Mutating a minibinder against a Bacillaceae VOC family protein

The target is a VOC family protein from Bacillaceae, with the sequence: MIKGIAHTAFIVEDMEASLHFYCNVLGLEHAFNVQKDNGEPWIEYVKAAPRQYIELFHGGTPSSGRSPDEAGPHHLCLLVDDVEKTAEQLKSRGVDLDTEPKRGIGKNTQCWLRDPDGNKIELLAPDPASPHNQ

The starting minibinder is: QEEKEYDIILKTLFRLLRRALRRVREKLKKGGPFSPEEARRYFRQFRYLFRSMRYQRERARKAKKKKKKQ

Computed backbone of the complex, before any changes:
Amino acid sequence: MIKGIAHTAFIVEDMEASLHFYCNVLGLEHAFNVQKDNGEPWIEYVKAAPRQYIELFHGGTPSSGRSPDEAGPHHLCLLVDDVEKTAEQLKSRGVDLDTEPKRGIGKNTQCWLRDPDGNKIELLAPDPASPHNQ
Amino acid sequence: QEEKEYDIILKTLFRLLRRALRRVREKLKKGGPFSPEEARRYFRQFRYLFRSMRYQRERARKAKKKKKKQ
């Protein structure tokens, strides 16, 4: 029986940059790490919520990016209480948003940004009546 | 305290900036121009780092002013 999503993972080029972004800018907790058998750094765990993590793997090489239509991972969505307030805070901290906060037909508010490796991140505040909020 | 934390974050941002510049220099040494996608990525990274440093310097200034008022 599947109980939920425990983590999502990225391979990152510059771990100090990623940890600064996810922890100092987004405000998430750098919870713990896992080392390889030889003692070298392997995986950094960033806590997004109780029992939910983002894994950041050391050793990524630069990416040239993918075509928008290429099959594969699309984005990570992070739940926030107030997208407009969060977006202003992140912009004041230096983040370039891909889109400004927008309230859709379903009354959910969302905006888009990218992490240091170019991974798409959605910030979402679902309407209480939204199917996403069940 | 809070001022010391801002200073640590600024030092981190300077290290990130130096690494970003080093990566650009290494790419230029290997020859060939950046692709448009690479150029946009580097531009975005530098813009983010400079804005973040400005933000942290402003926070540190406000913290010092608050301390002097007390």
């Amino acid at each position: 029986m599947i109980k939920g999503i425990a983590h999502t993972a990225f391979i990152v080029e510059d771990m100090e940059a990623s940890l600064h972004f996810y922890c100092n800018v987004l405000g998430l907790e750098h919870a713990f790490n896992v080392q390889k058998d030889n003692g070298e750094p392997w995986i950094e765990y960033v806590k997004a919520a109780p029992r939910q993590y983002i894994e950041l793997f050391h050793g990524g090489t630069p990416s040239s990016g993918r075509s928008p239509d290429e099959a594969g991972p699309h984005h990570l969505c992070l739940l926030v209480d107030d997208v407009e307030k969060t977006a202003e805070q992140l912009k004041s901290r230096g983040v370039d948003l891909d889109t400004e906060p927008k309230r859709g037909i379903g009354k959910n508010t969302q905006c888009w940004l990218r992490d240091p490796d170019g991974n798409k991140i959605e910030l979402l505040a679902p309407d209480p009546a939204s199917p996403h909020n069940q | 305290q809070e001022e010391k934390e801002y200073d640590i974050i600024l030092k981190t941002l300077f290290r990130l900036l130096r690494r970003a510049l080093r990566r650009v220099r290494e790419k230029l040494k290997k020859g060939g121009p950046f692709s448009p996608e690479e150029a946009r990525r580097y531009f975005r990274q530098f813009r983010y780092l400079f804005r973040s440093m400005r933000y942290q310097r402003e926070r540190a200034r406000k913290a010092k002013k608050k301390k002097k008022k007390q």

Nothing here is measured, and every structure and outcome is a computed prediction.

Round 1 tests L49F in the binder's second helix, where Leu49 has no steady contact with the target. Predicted binding is about the same, and the starting design remains the baseline. Phe49 also lacks a steady contact. Elsewhere, binder Ser35 and Gln45 gain hydrogen bonds to the backbone of target Ser64 and Pro116, and binder Thr12 leaves target Glu16, with no clear net effect.

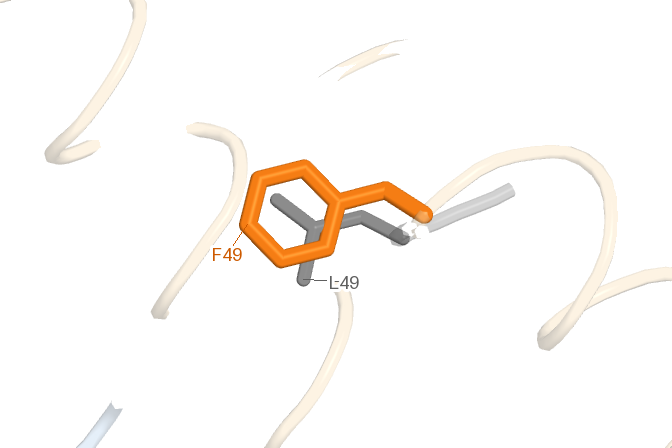
L49F, with no target residue near enough to draw; close-ups show the old side chain in gray, the new one in orange and target residues in blue. Each close-up shows one of several predicted models, with close polar atoms joined by dashes; the description keeps to bonds found in a majority of the models.

Round 2 makes R47A. Arg47, also in the second helix, forms a salt bridge with Asp96 in a target loop. The mutation is predicted to weaken binding greatly and is dropped. The variant has no reliable placement on the target, which suggests that this charge pair helps anchor the helix.

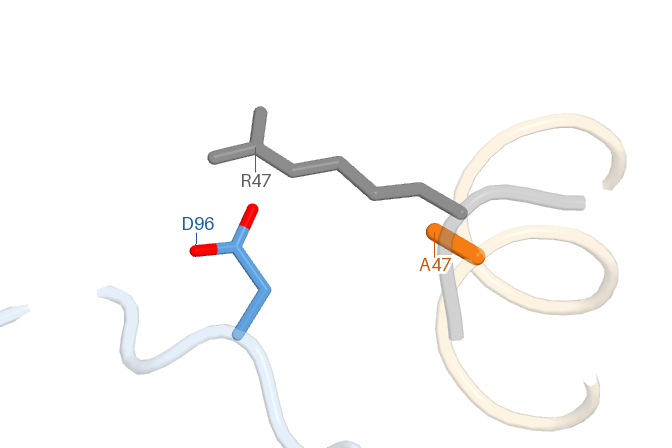
R47A beside target Asp96.

Round 3 tries R51A, one helical turn along. Arg51 rests on target Gly94 and also pairs with Asp96. Little change in binding is expected, so the baseline stands. Ala51 only grazes target Ser92, Arg93 and Gly94, while binder Ile9 gains contact with target Asn24 and binder Arg23 loses its salt bridge to target Glu13. Arg51 seems dispensable in this design, perhaps because Arg47 is still there to pair with Asp96.

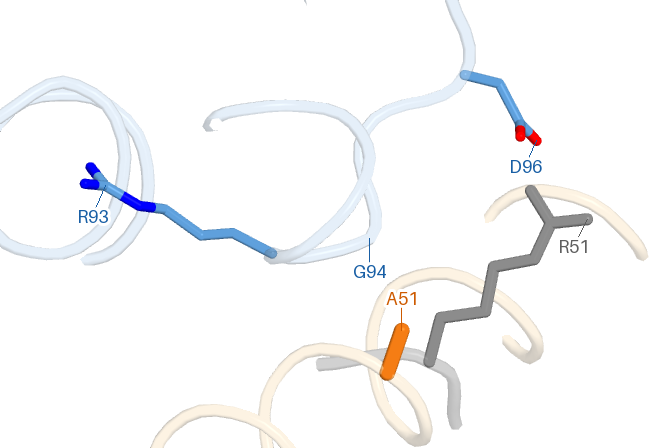
R51A with target Arg93, Gly94 and Asp96.

Round 4 introduces S52N in the second helix, where Ser52 hydrogen-bonds to the backbone of target Arg93. The variant is predicted to bind better and becomes the baseline. Asn52 keeps that bond and adds one to target His20, as does binder Tyr48. The longer amide side chain, which can both donate and accept hydrogen bonds, probably bridges target sites that serine cannot span.

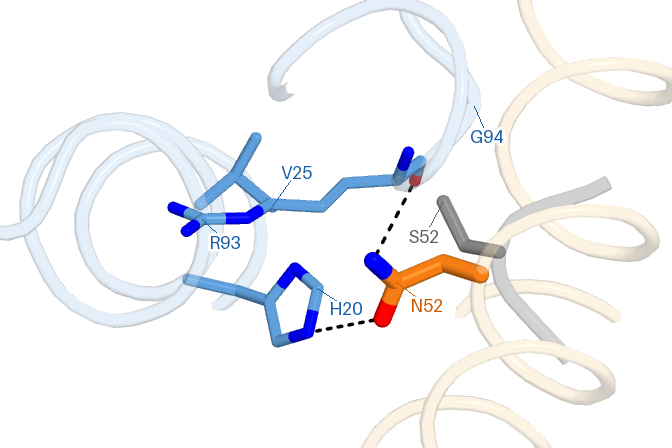
S52N among target His20, Val25, Arg93 and Gly94.

Round 5 turns to the first helix with I9S. Ile9 lightly brushes target His20 and Asn24. This mutation is expected to hurt badly and is discarded. No convincing bound arrangement emerges. Such faint contacts hardly explain the loss, though isoleucine may also support the binder's own fold.

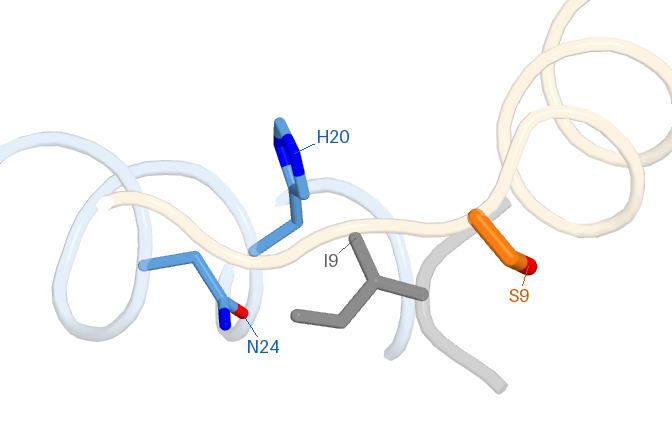
I9S near target His20 and Asn24.

Round 6 tests T12Y, where first-helix Thr12 lies against target Glu16. The variant is predicted to bind much worse, and Thr12 stays. Its position on the target becomes uncertain, possibly because a tyrosine ring is too large for the space between the binder and target helices.

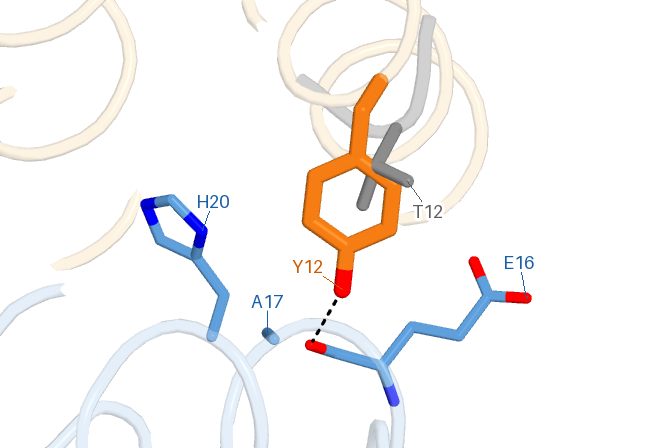
T12Y with target Glu16, Ala17 and His20.

Round 7 makes R51F, replacing the binder arginine that meets target Gly94 and Asp96. Binding is predicted to weaken sharply, so the mutation is not kept. The model offers no dependable complex. Since alanine was tolerated, the lost charge alone is an unlikely explanation. The rigid ring may fit poorly against the loop, although the baseline has also changed since that round.

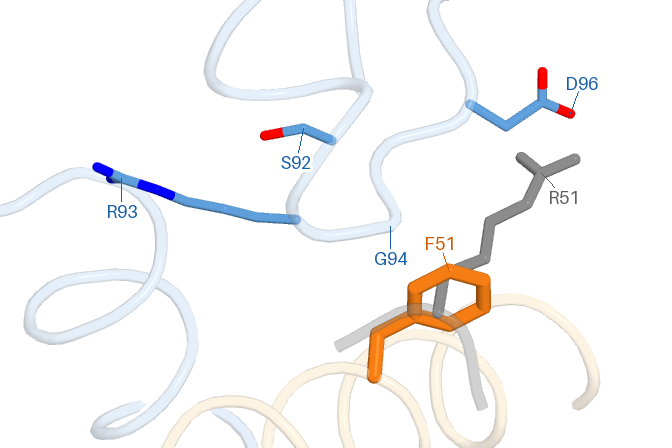
R51F with target Ser92, Arg93, Gly94 and Asp96.

Round 8 tries N52F. Binder Asn52 hydrogen-bonds to target His20 and the Arg93 backbone. The change is expected to hurt greatly and is set aside. No clear binding mode remains. Phenylalanine's side chain cannot make those bonds, and it probably crowds a site that suits the smaller, polar serine and asparagine.

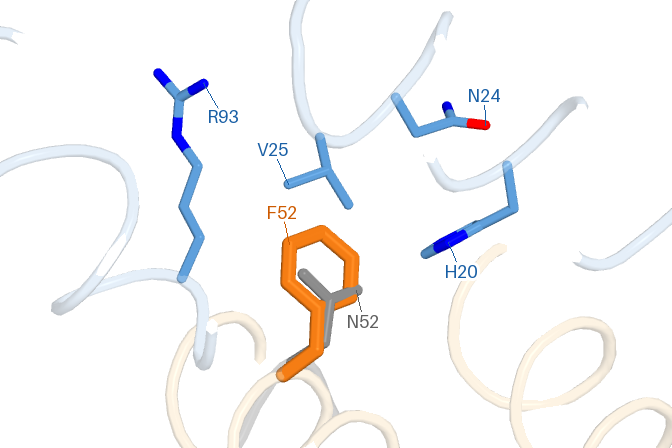
N52F among target His20, Asn24, Val25 and Arg93.

Round 9 makes Y55A in the second helix, where Tyr55 leans on target Arg93. The variant is predicted to bind far worse and is dropped. It cannot be placed with confidence. An aromatic ring offers a broad surface to an arginine side chain, and a methyl group likely covers too little of it.

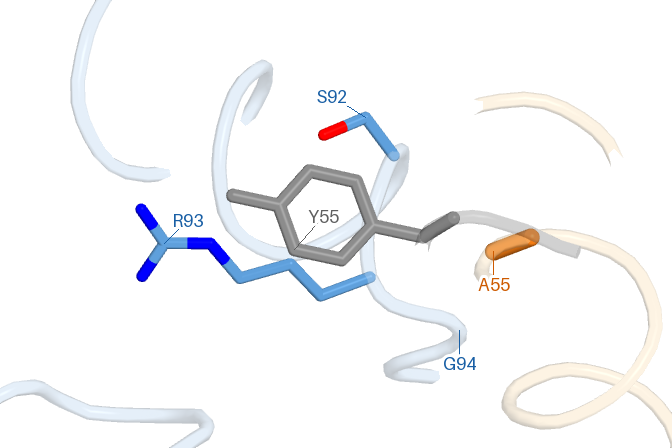
Y55A with target Ser92, Arg93 and Gly94.

Round 10 tests L49P, at the binder leucine without a steady target contact. The mutation is predicted to weaken binding severely, and Leu49 is retained. The bound arrangement is unresolved. Proline lacks a backbone NH and tends to kink helices, so it may displace the contacting neighbors Tyr48 and Asn52.

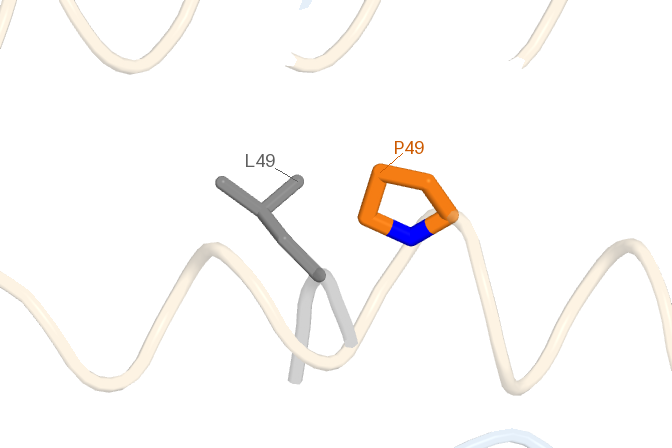
L49P laid onto the baseline's pose, with no target residue near enough to draw.

Round 11 introduces R51Q, again at the binder arginine facing target Gly94 and Asp96. This is expected to hurt, though less than phenylalanine, and is not adopted. There is no trustworthy pose to inspect. Both replacements keep some bulk without the charge, which may cost more than alanine's simple truncation. Alternatively, the salt bridge may matter more once Asn52 is present.

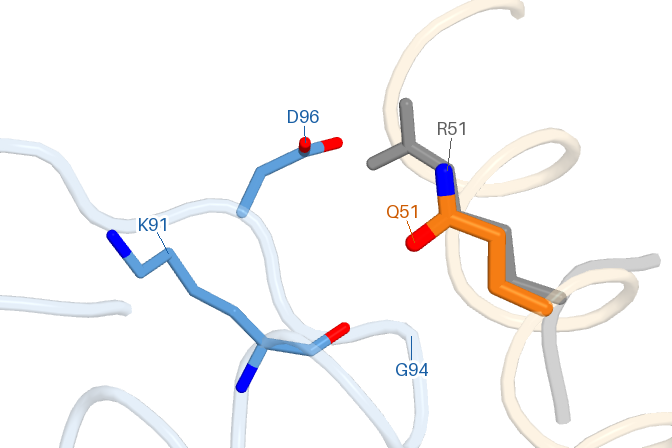
R51Q laid onto the baseline's pose, with target Lys91, Gly94 and Asp96.

Round 12 tries R47L, where binder Arg47 pairs with target Asp96. The variant is predicted to bind much worse, leaving the baseline unchanged. As with alanine, it finds no secure placement. A larger nonpolar side chain does not rescue the position, which points to a need for arginine's charge or reach.

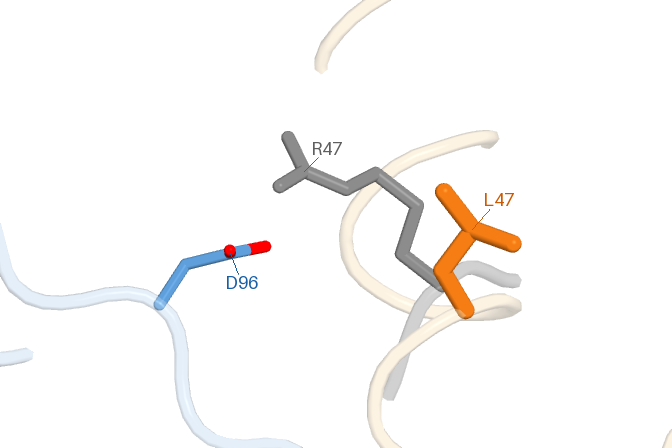
R47L laid onto the baseline's pose, with target Asp96.

Round 13 makes L13S in the first helix, where Leu13 sits against target His20. The mutation is predicted to weaken binding and is discarded. Ser13 scarcely reaches the histidine. Binder Tyr48 now lies against His20 and binder Arg23 against target Glu13 and Asp14, but these gains apparently do not make up for the lost nonpolar contact.

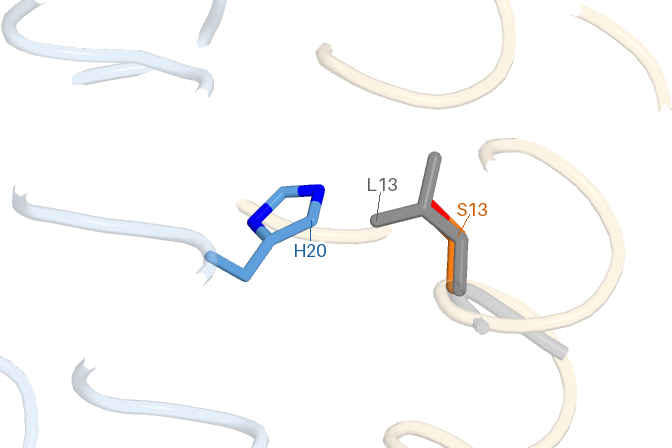
L13S beside target His20.

Round 14 tests L16I. First-helix Leu16 lies across target Glu16, Ala17 and His20. The change is expected to help and joins S52N in the baseline. Binder Ile16 keeps its contacts with Glu16 and Ala17 but not His20, and binder Arg23 settles against target Glu13. Binder Arg44 loses a salt bridge to target Asp98, and binder Tyr48 loses its hydrogen bond to His20. These contacts do not readily explain the gain, though isoleucine's shape may seat the helix better.

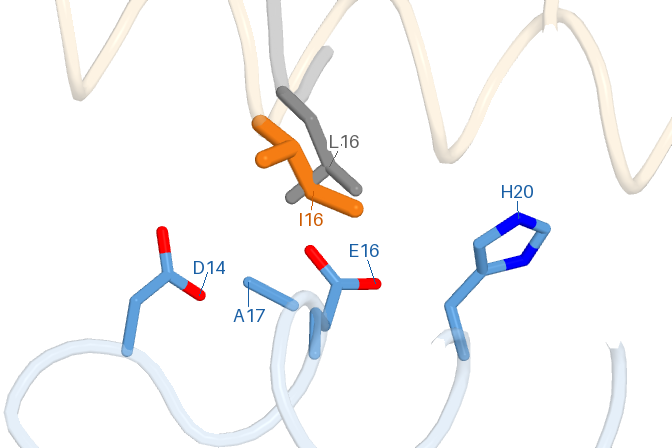
L16I with target Asp14, Glu16, Ala17 and His20.

Round 15 tries Y55G, removing the binder ring that lies on target Arg93. Binding is predicted to weaken greatly, so Tyr55 stays. No well-defined complex results. This agrees with the alanine variant in suggesting that the ring matters, and glycine may loosen the helix as well.

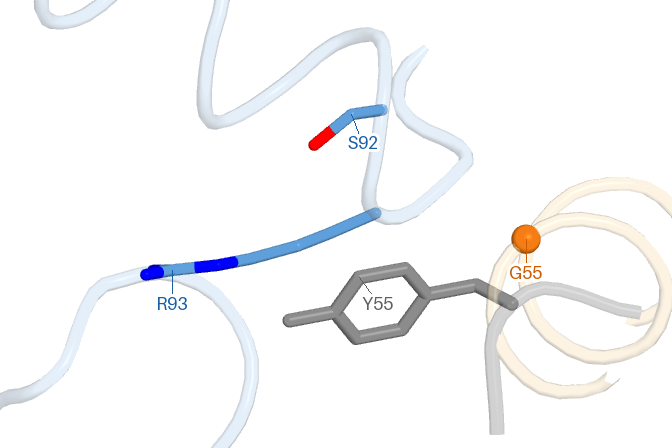
Y55G with target Ser92 and Arg93.

Round 16 introduces L13V, at the binder leucine touching target His20. The variant is predicted to bind better and becomes the baseline, carrying S52N and L16I with it. Val13 holds the His20 contact. Along the same helix, binder Ile9 now rests on target Asn24, Ile16 regains His20, and Arg19 lies against target Glu16. A shorter side chain may let the helix sit closer, provided it stays nonpolar, as the contrast with serine suggests.

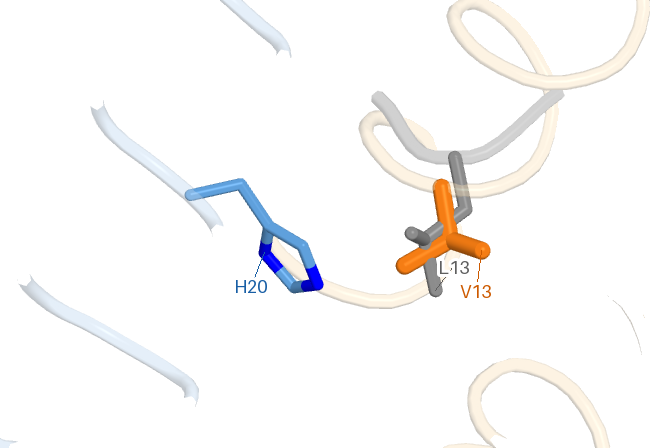
L13V beside target His20.

Round 17 makes Y48F in the second helix, where Tyr48 nestles against target Val25 and Val95. Predicted binding is essentially unchanged, and the baseline keeps tyrosine. Phe48 touches both valines along with target His20 and Gly94, and binder Arg41 gains a hydrogen bond to the backbone of target Ser63. The ring appears to do the work on this nonpolar patch, with little need for the hydroxyl.

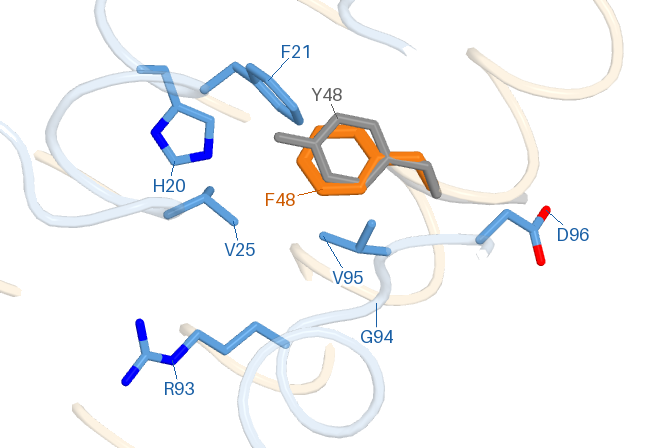
Y48F among target His20, Phe21, Val25, Arg93, Gly94, Val95 and Asp96.

Round 18 tests Y42R. Tyr42, in the second helix, makes no lasting contact with the target. The mutation is expected to hurt badly and is dropped. The variant's placement is unreliable, and target contacts give no explanation. The tyrosine may help hold the binder's helices together, or another positive charge may strain an already arginine-rich fold.

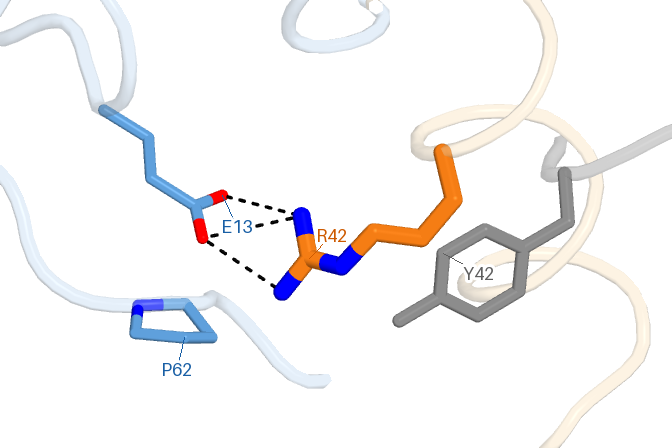
Y42R with target Glu13 and Pro62.

Round 19 tries L49F on the current baseline, where binder Leu49 still has no steady target contact. The variant is predicted to bind far worse and is not kept. It yields no credible bound pose, although the same mutation was neutral in the starting design. The intervening changes at binder positions 13, 16 and 52 may leave less room for the ring, but none is isolated as the cause.

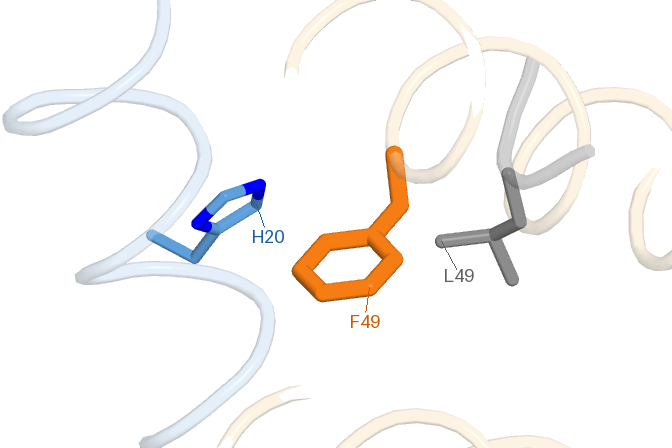
L49F laid onto the baseline's pose, with target His20.

The best design combines L13V, L16I and S52N. It is predicted to bind far better than the starting design, with a confidently modelled interface. Its sequence is: QEEKEYDIILKTVFRILRRALRRVREKLKKGGPFSPEEARRYFRQFRYLFRNMRYQRERARKAKKKKKKQ

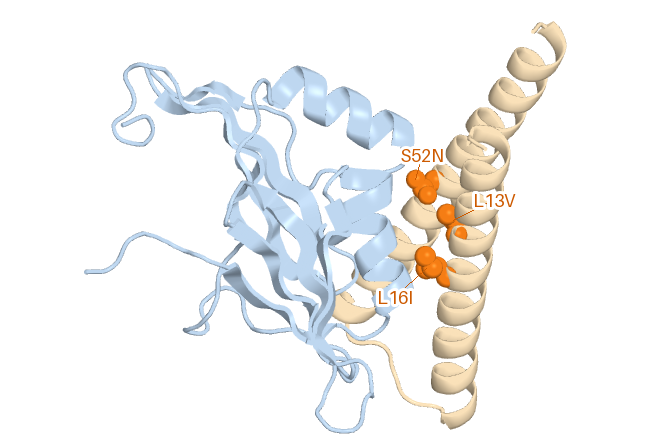
The final complex, with the target in pale blue, the binder in pale orange and the side chains that differ from the start as orange spheres.

Against this target, the predictions favor a first helix that lays compact, branched side chains along target Glu16, Ala17, His20 and Asn24. Binder Ile9, Thr12, Val13 and Ile16 fill that role. Beside them, binder Arg15, Arg19 and Arg23 form salt bridges with the acidic patch of target Glu13, Asp14 and Glu16, although these arginines are untested by mutation.

On the second helix, the predictions favor arginine at 47 for target Asp96, an aromatic ring at 48 for target Val25 and Val95, asparagine at 52 for target His20 and the Arg93 backbone, and tyrosine at 55 against Arg93. Arginine is the safer choice at 51, also facing Asp96, though alanine is tolerated in the starting design. The untested binder Arg44 reaches target Asp98 but lies near the like charge of target Arg114.

The predictions disfavor serine at binder positions 9 and 13, bulky rings at 12, 51 and 52, glutamine at 51, nonpolar replacements at 47 and truncation at 55. They also favor keeping Tyr42 and Leu49, which make no steady target contact but may hold the contacting side chains in place.